# Side-chain swaps in a minibinder against a Mesorhizobium SET domain-containing protein-lysine N-methyltransferase

Target: MGDKVFDRSNSVYVKNVPRKGRGVFSNISFNVGEVIERAPTWGFDDAVAKLLNDTELFEYYFVREHMQPMKELIARYVVFGFISIVNHSINPNTKIVWADEESGTWASIVAIKNIEVDQEITHHYTNIRAYPRGIKFVE

Starting binder: GDAAALAALADDADNPEFLRAFRRYFRRFMDFMYYNPPEDPEDAAREREELLAELEFFRRHFRNPSLISLVNIMIDELERAAANQ

Folding the sequences together gives this model.
């Protein structure tokens, strides 16, 4: 029936790509610098991560690599948005921008190239190995 | 049946079995919101109502403040999505 799942603003959609799984695609044009999605997050520290590890609650989470490691630092995030489905590319057309606000930590995907309708939206990874590790909790 | 089974687990709410029970609803939430929302508005309204009721149950029983915060965010997102319809 409907193979595409659109976001609330009809700006992007999710589609299954044969043999490759899900991807996020544009439904409109984006210029460089435009915010495609701004999503709330839930951040958690190592103690909570260890508690959750035995439950297999998440398959995926994000790591902010520019943050300094400190005891009890919140460095792992679940992102509530289409950002969580966006695939990796070595030549991405977006980047993830983090904002720490009073309301919480927010994650946005921002175009770094012009994006045309039906183009796949992909992440700019700051460290490719970190994102595959962040998809699966190993410790 | 899930409600009765969950109630039996709730006395030790941050234990692994209770968290594994929560996992099913977390996955249903992600499906509803992003991966595979119902196309029929009546089915969507029913799923939203069911998810809210279950998430409120977990919020009442979780003792870990970080897990309570997680559920609060999920409830807020469900309510925000409903307001935009």

Every structure and binding outcome here came from prediction, and none from measurement.

## Phe22 to Arg, Phe26 to Tyr, Glu39 to Arg, Leu70 to Ala

The predicted outcome of these swaps was a large loss of binding relative to the starting binder, which served as the reference. The candidate could not be placed reliably on the target.

In the reference, Phe22 and Phe26 of the binder's second helix lay against target Leu57, with Phe26 also reaching Phe58 and Phe80. Leu70, in the fourth helix, met target Trp42 and Phe80, while loop residue Glu39 was peripheral. Adding charge and removing bulk plausibly spoiled this hydrophobic fit.

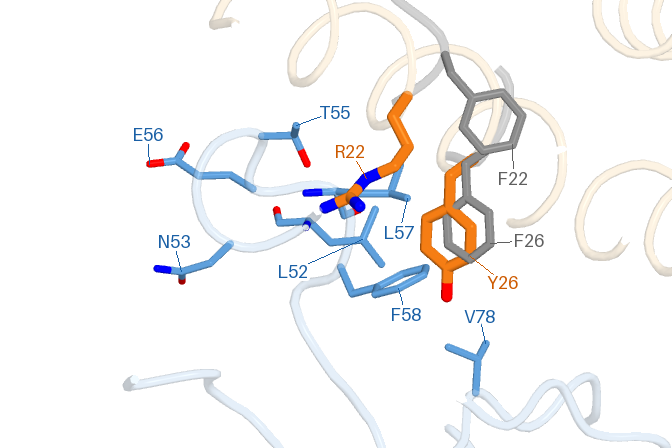
Phe26 to Tyr and Phe22 to Arg, overlaid on the reference pose near target Leu57, Phe58 and Val78, with old side chains gray, new ones orange and target residues blue. Dashes in these pictures mark polar contacts in a single prediction; a bond that most other predictions lack is treated as absent in the text.

## Phe22 to Tyr, Met30 to Ser, Glu39 to Tyr, Leu70 to Met

These swaps appeared to impair predicted binding. Binder Tyr22 lost target Leu57, the short Ser30 no longer reached Phe80, and Tyr39 found no lasting partner. Binder Met70 kept target Trp42 but exchanged Phe80 for Phe58. Thinner nonpolar coverage was a likely cost.

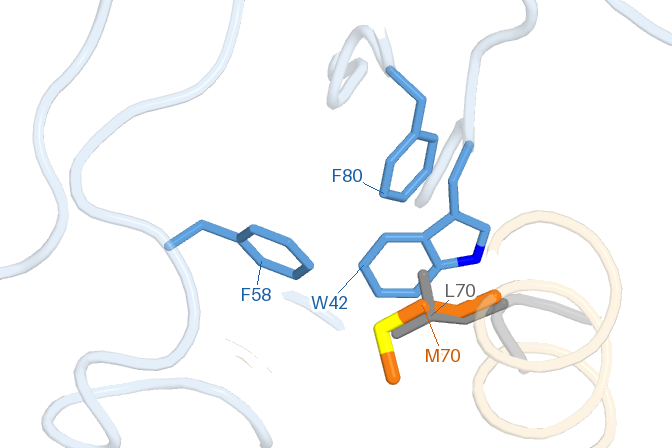
Leu70 to Met, with target Trp42, Phe58 and Phe80.

## Arg20 to Lys, Glu77 to Met

When these swaps were introduced, the modelled complex was weaker. Binder Lys20 still touched target Thr55 but lacked arginine's hydrogen bond to the Asp54 backbone. In the fourth helix, Met77 kept target Pro40 and added Phe80. However, binder Phe26 left target Leu57, and binder Arg27 lost its bond to the Glu56 backbone, so the losses may have outweighed the gain.

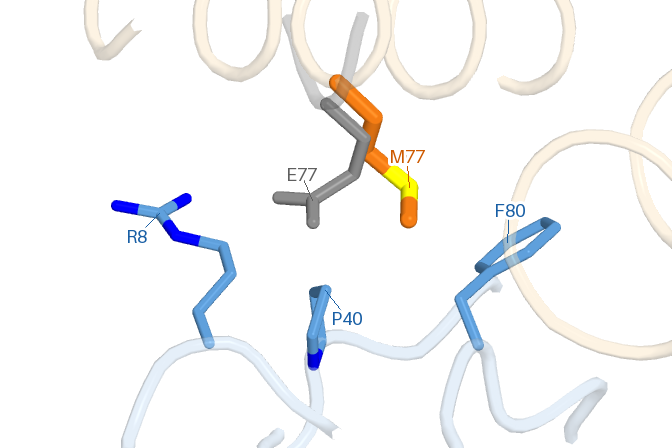
Glu77 to Met, with target Arg8, Pro40 and Phe80.

## Leu70 to Val, Asn84 to Lys

In this candidate, the predicted interaction was essentially preserved. Binder Val70, smaller but still hydrophobic, retained target Trp42 and Phe80. Near the binder's C-terminus, Lys84 hydrogen-bonded to the backbone of target Arg8, which asparagine had only grazed. With no clear gain, the reference stayed unchanged.

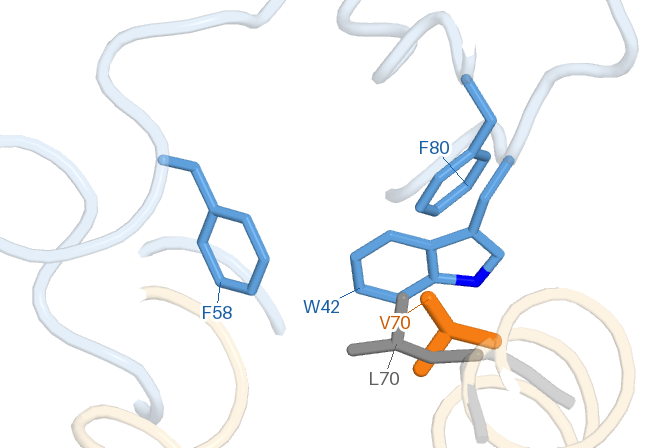
Leu70 to Val, with target Trp42, Phe58 and Phe80.

## Arg20 to Thr, Phe29 to Trp, Met74 to Phe, Ala81 to Asp

With these swaps applied, binding was predicted to be greatly reduced. Binder Trp29 and Phe74 both still met target Phe80, and binder Asp81 formed a salt bridge with Arg8. Yet binder Thr20 lost target Asp54 and Thr55, and Arg23 lost several nearby contacts. The larger rings may have crowded the site and shifted the second helix.

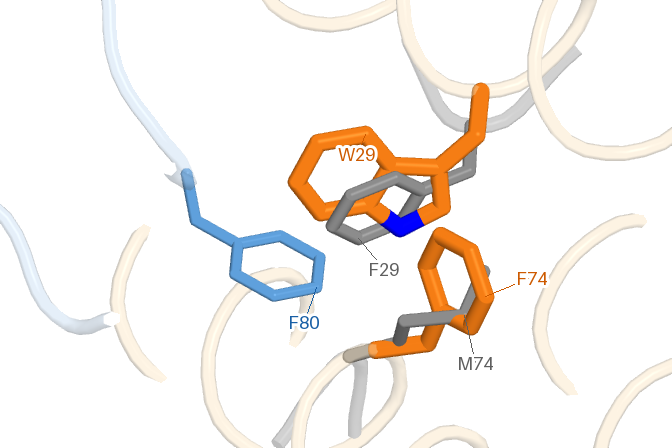
Phe29 to Trp and Met74 to Phe, with target Phe80.

## Phe29 to Tyr, Tyr34 to Ile

Predicted binding suffered greatly with this pair. Binder Tyr29 stayed against target Phe80, and Ile34, near the end of the second helix, still covered target Phe80, Gly81 and Phe82. Lacking a hydroxyl, isoleucine could not reproduce tyrosine's hydrogen bond to the Phe80 backbone, and binder Arg27 lost its bond to target Glu56. Nonpolar contact alone seemed insufficient, though the added hydroxyl at binder position 29 may also have hurt.

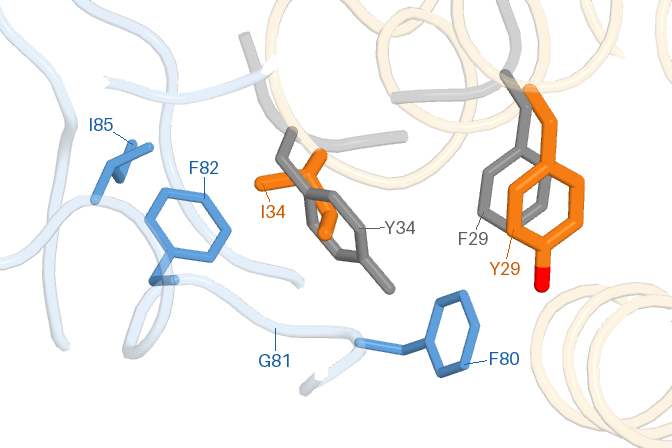
Tyr34 to Ile and Phe29 to Tyr, with target Phe80, Gly81, Phe82 and Ile85.

## Phe29 to Glu, Leu70 to Ile

The computed outcome was a large loss of binding, and no dependable complex emerged. Binder Phe29 and Leu70 had both rested on target Phe80. Replacing an aromatic ring with a carboxylate was the likelier problem, since valine, branched like isoleucine, had been tolerated at binder position 70.

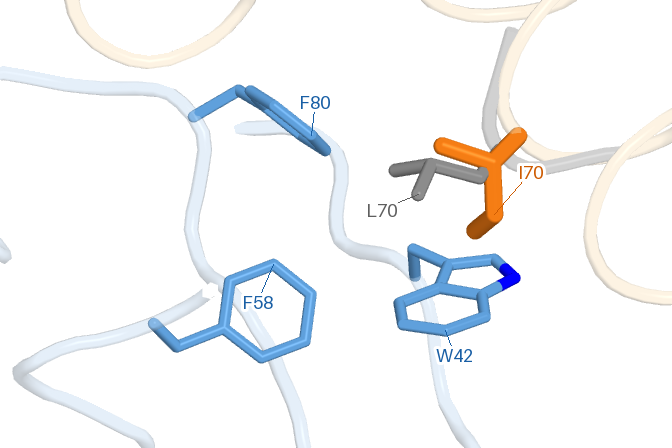
Leu70 to Ile, overlaid on the reference pose near target Trp42, Phe58 and Phe80.

## Glu39 to Ile, Leu70 to Val

These swaps appeared to have little effect on predicted binding. Binder Ile39 remained peripheral, brushing target Gly2, and Val70 again held Trp42 and Phe80. Binder Leu67 gained target Leu52, while binder Arg23 lost its salt bridge with Glu56. Neither swap was kept.

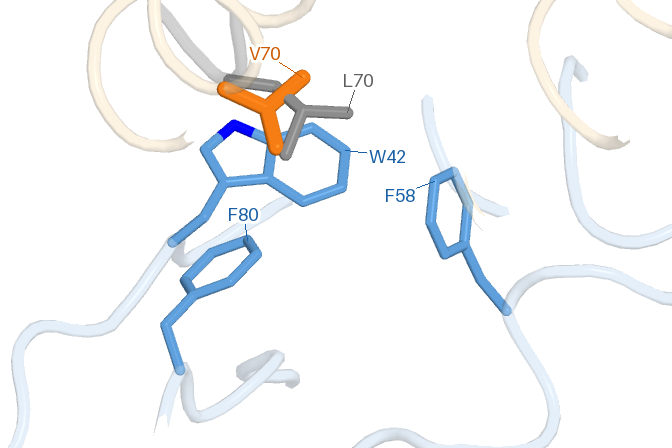
Leu70 to Val, with target Trp42, Phe58 and Phe80.

## Tyr35 to Ala, Asn36 to Asp

When this pair was introduced, the modelled complex was tighter. At the end of the binder's second helix, Tyr35 had touched target Arg22 and Ile85, whereas alanine kept only Arg22. In the adjoining loop, Asp36 came lightly against target Val5 and Arg22, and the binder's unchanged Asp31 gained a salt bridge with that arginine. Less bulk and more negative charge may together have suited this basic residue. The candidate became the reference.

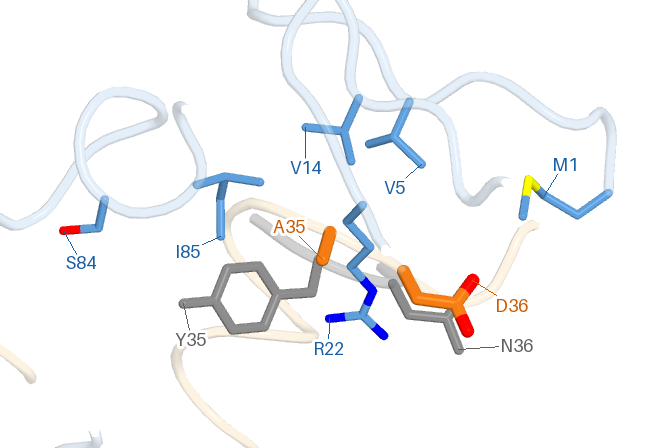
Tyr35 to Ala and Asn36 to Asp, with target Val5, Arg22 and Ile85.

## Arg27 to Leu, Pro37 to Ala, Ser66 to Glu, Glu77 to Tyr

In this candidate, the predicted interaction was weakened. Binder Leu27 reached target Tyr60 and Tyr77 added Phe80, while Ala37 gave up a marginal contact with Val5. At the start of the fourth helix, Ser66 had hydrogen-bonded to target Trp42, but glutamate lay against Val48 instead. Binder Leu67 also left target Trp42, and Met30 left Phe80, suggesting a loosened hold on both aromatic residues.

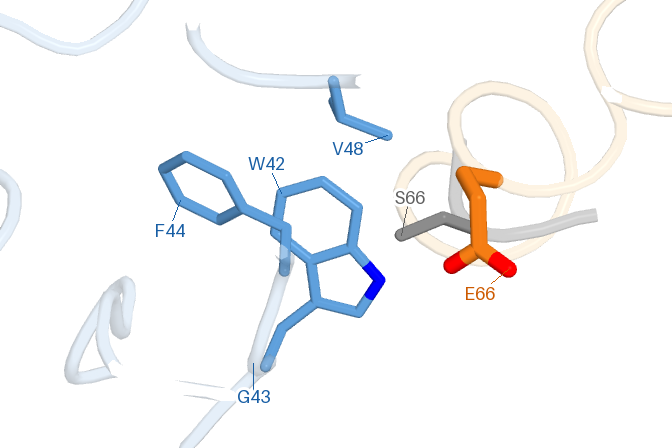
Ser66 to Glu, with target Trp42, Gly43, Phe44 and Val48.

## Phe22 to Lys, Leu70 to Ala, Met74 to Leu, Ala81 to Gly

With these swaps applied, predicted binding was sharply reduced, and the binder's position was uncertain. Lysine put a charge where binder Phe22 had met target Leu57, and alanine was probably too short to bridge Trp42 and Phe80. Binder Met74 had also touched target Phe80, while Ala81 had no steady partner.

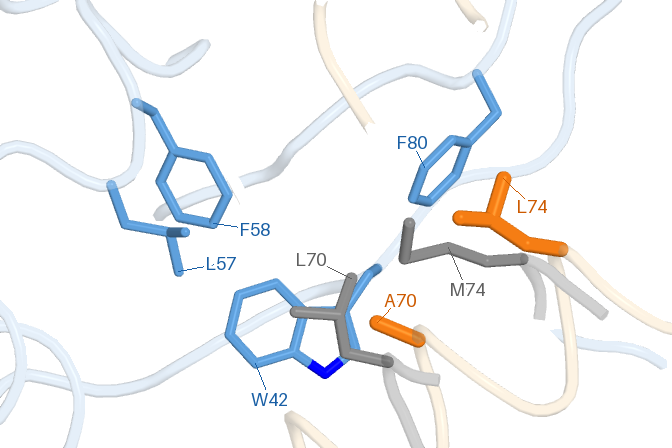
Leu70 to Ala and Met74 to Leu, overlaid on the reference pose near target Trp42, Leu57, Phe58 and Phe80.

## Phe26 to Tyr, Tyr34 to Lys

Computed binding suffered severely, leaving no trustworthy structure of the complex. Binder Phe26 had sat among target Leu57, Phe58 and Val78, where a hydroxyl might lack a partner. Binder Tyr34 had bonded to the target's Phe80 backbone and covered Gly81 and Ile85, a role that flexible, charged lysine was unlikely to fill.

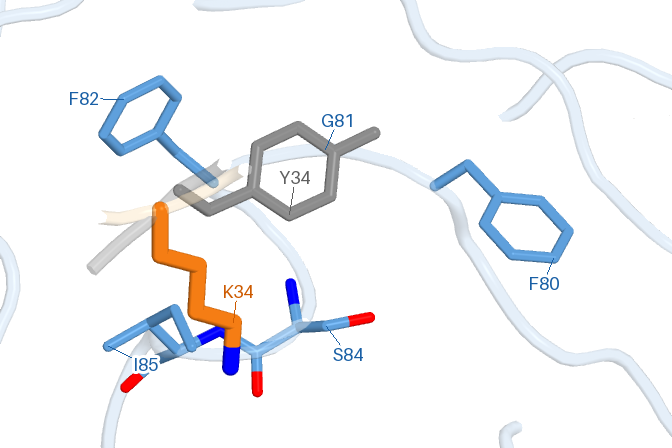
Tyr34 to Lys, overlaid on the reference pose near target Phe80, Gly81 and Ile85.

## Phe22 to Val, Ala35 to Trp, Ser69 to Ala, Leu70 to Ile

The predicted outcome was a large loss of binding, with no settled binding mode. Binder Val22 may have fallen short of target Leu57, and Trp35 may have crowded target Arg22. Binder positions 69 and 70 both bordered target Trp42, so blame could not be assigned to any one swap.

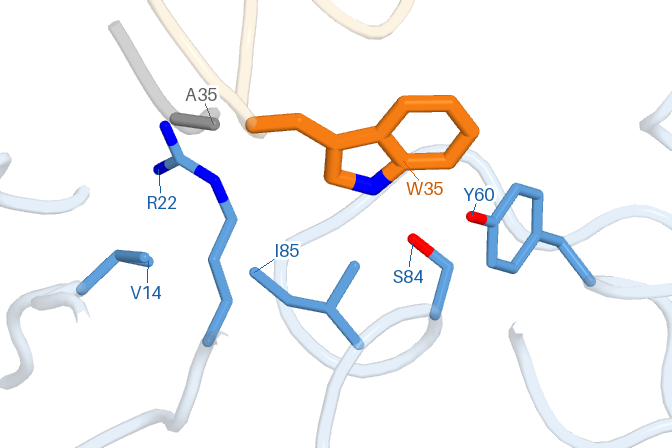
Ala35 to Trp, with target Val14, Arg22, Tyr60 and Ile85.

## Arg27 to Tyr, Leu67 to Ser

This pair appeared to impair modelled binding. Where binder Arg27 had only skimmed target Glu56, tyrosine bonded to the Glu59 backbone and rested on Tyr60. However, the small, polar Ser67 abandoned target Trp42, and binder Phe26 lost Leu57. The new contacts seemingly did not repay this lost hydrophobic packing.

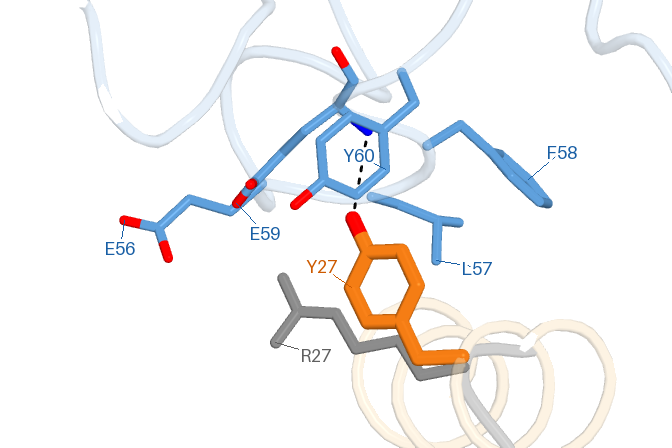
Arg27 to Tyr, with target Glu56, Glu59 and Tyr60.

## Arg20 to Tyr, Phe26 to Arg, Asp36 to Tyr, Glu39 to Tyr

When these swaps were introduced, the predicted complex was far weaker and its arrangement unreliable. Binder Arg20 had touched target Thr55, while the two loop residues had made little or no contact. The likeliest cause was binder Arg26, which brought a charge into the nonpolar patch of target Leu57, Phe58 and Val78.

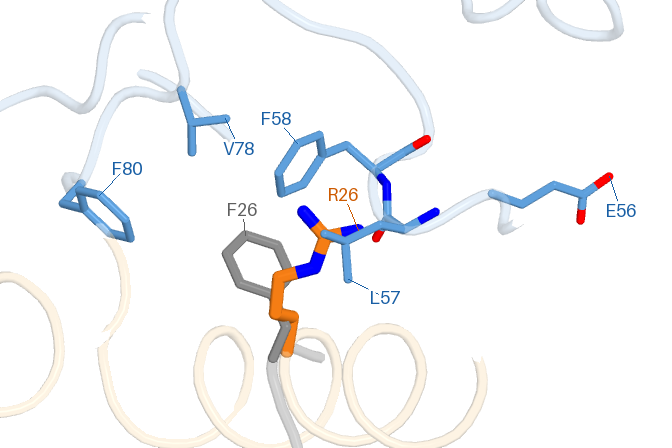
Phe26 to Arg, overlaid on the reference pose near target Leu57, Phe58, Val78 and Phe80.

## Phe18 to Met, Arg23 to Gly, Ser69 to Glu, Arg80 to Ile

In this candidate, the predicted interaction was strengthened. Binder Glu69 lay against target Trp42, which serine had scarcely reached, perhaps by using the nonpolar stem of its longer side chain. Binder Gly23 gave up arginine's hydrogen bond to the target's Thr55 backbone and most of its contact with Glu56 and Leu57. Binder positions 18 and 80 had no steady partner before or after. The contacts did not fully explain the gain, and all four swaps were kept together.

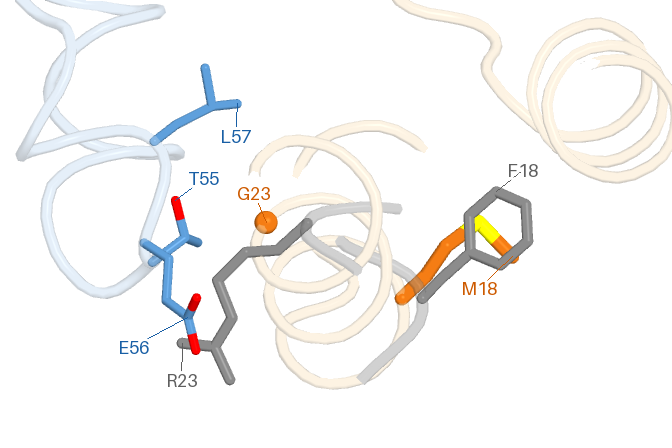
Arg23 to Gly and Phe18 to Met, with target Thr55, Glu56 and Leu57.

## The final design

This last candidate was the best overall, with a confidently modelled interface and better predicted binding than the starting binder. It carried Phe18 to Met, Arg23 to Gly, Tyr35 to Ala, Asn36 to Asp, Ser69 to Glu and Arg80 to Ile.

Final binder: GDAAALAALADDADNPEMLRAFGRYFRRFMDFMYADPPEDPEDAAREREELLAELEFFRRHFRNPSLIELVNIMIDELEIAAANQ

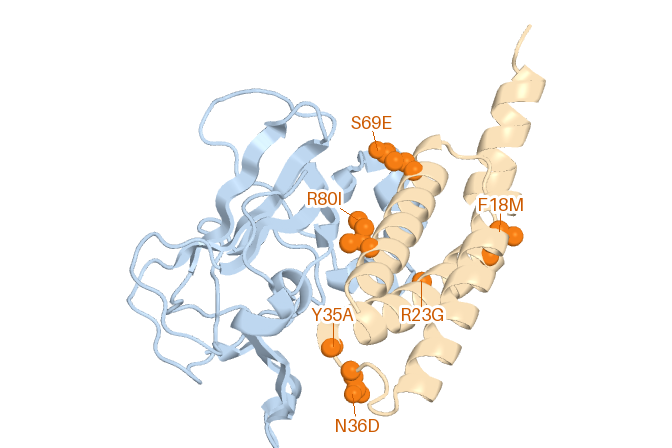
The final complex, with the target pale blue, the binder pale orange and side chains that differ from the start as orange spheres.

## What the target wants from a binder

The predictions favored hydrophobic coverage of target Trp42, Leu57 and Phe80. Binder Phe22, Phe26, Phe29 and Met30 supplied it from one helix, and Leu67, Leu70, Ile73 and Met74 from the other, with valine tolerated at position 70. They also favored two hydrogen-bonding anchors, binder Tyr34 to the target's Phe80 backbone and binder Ser66 to Trp42.

At the rim, the favored design placed a small Ala35 and acidic Asp31 and Asp36 near target Arg22. Binder Arg27 paired with target Glu56 and Glu59, and binder Glu69 rested on Trp42, while Arg23 proved dispensable.

Because swaps came in groups, the verdict on any single one remained an inference. Taken together, the predictions argued against charged or polar replacements at binder positions 22, 26 and 29, against very small residues at 30, 67 and 70, and against trading either anchor for new contacts elsewhere.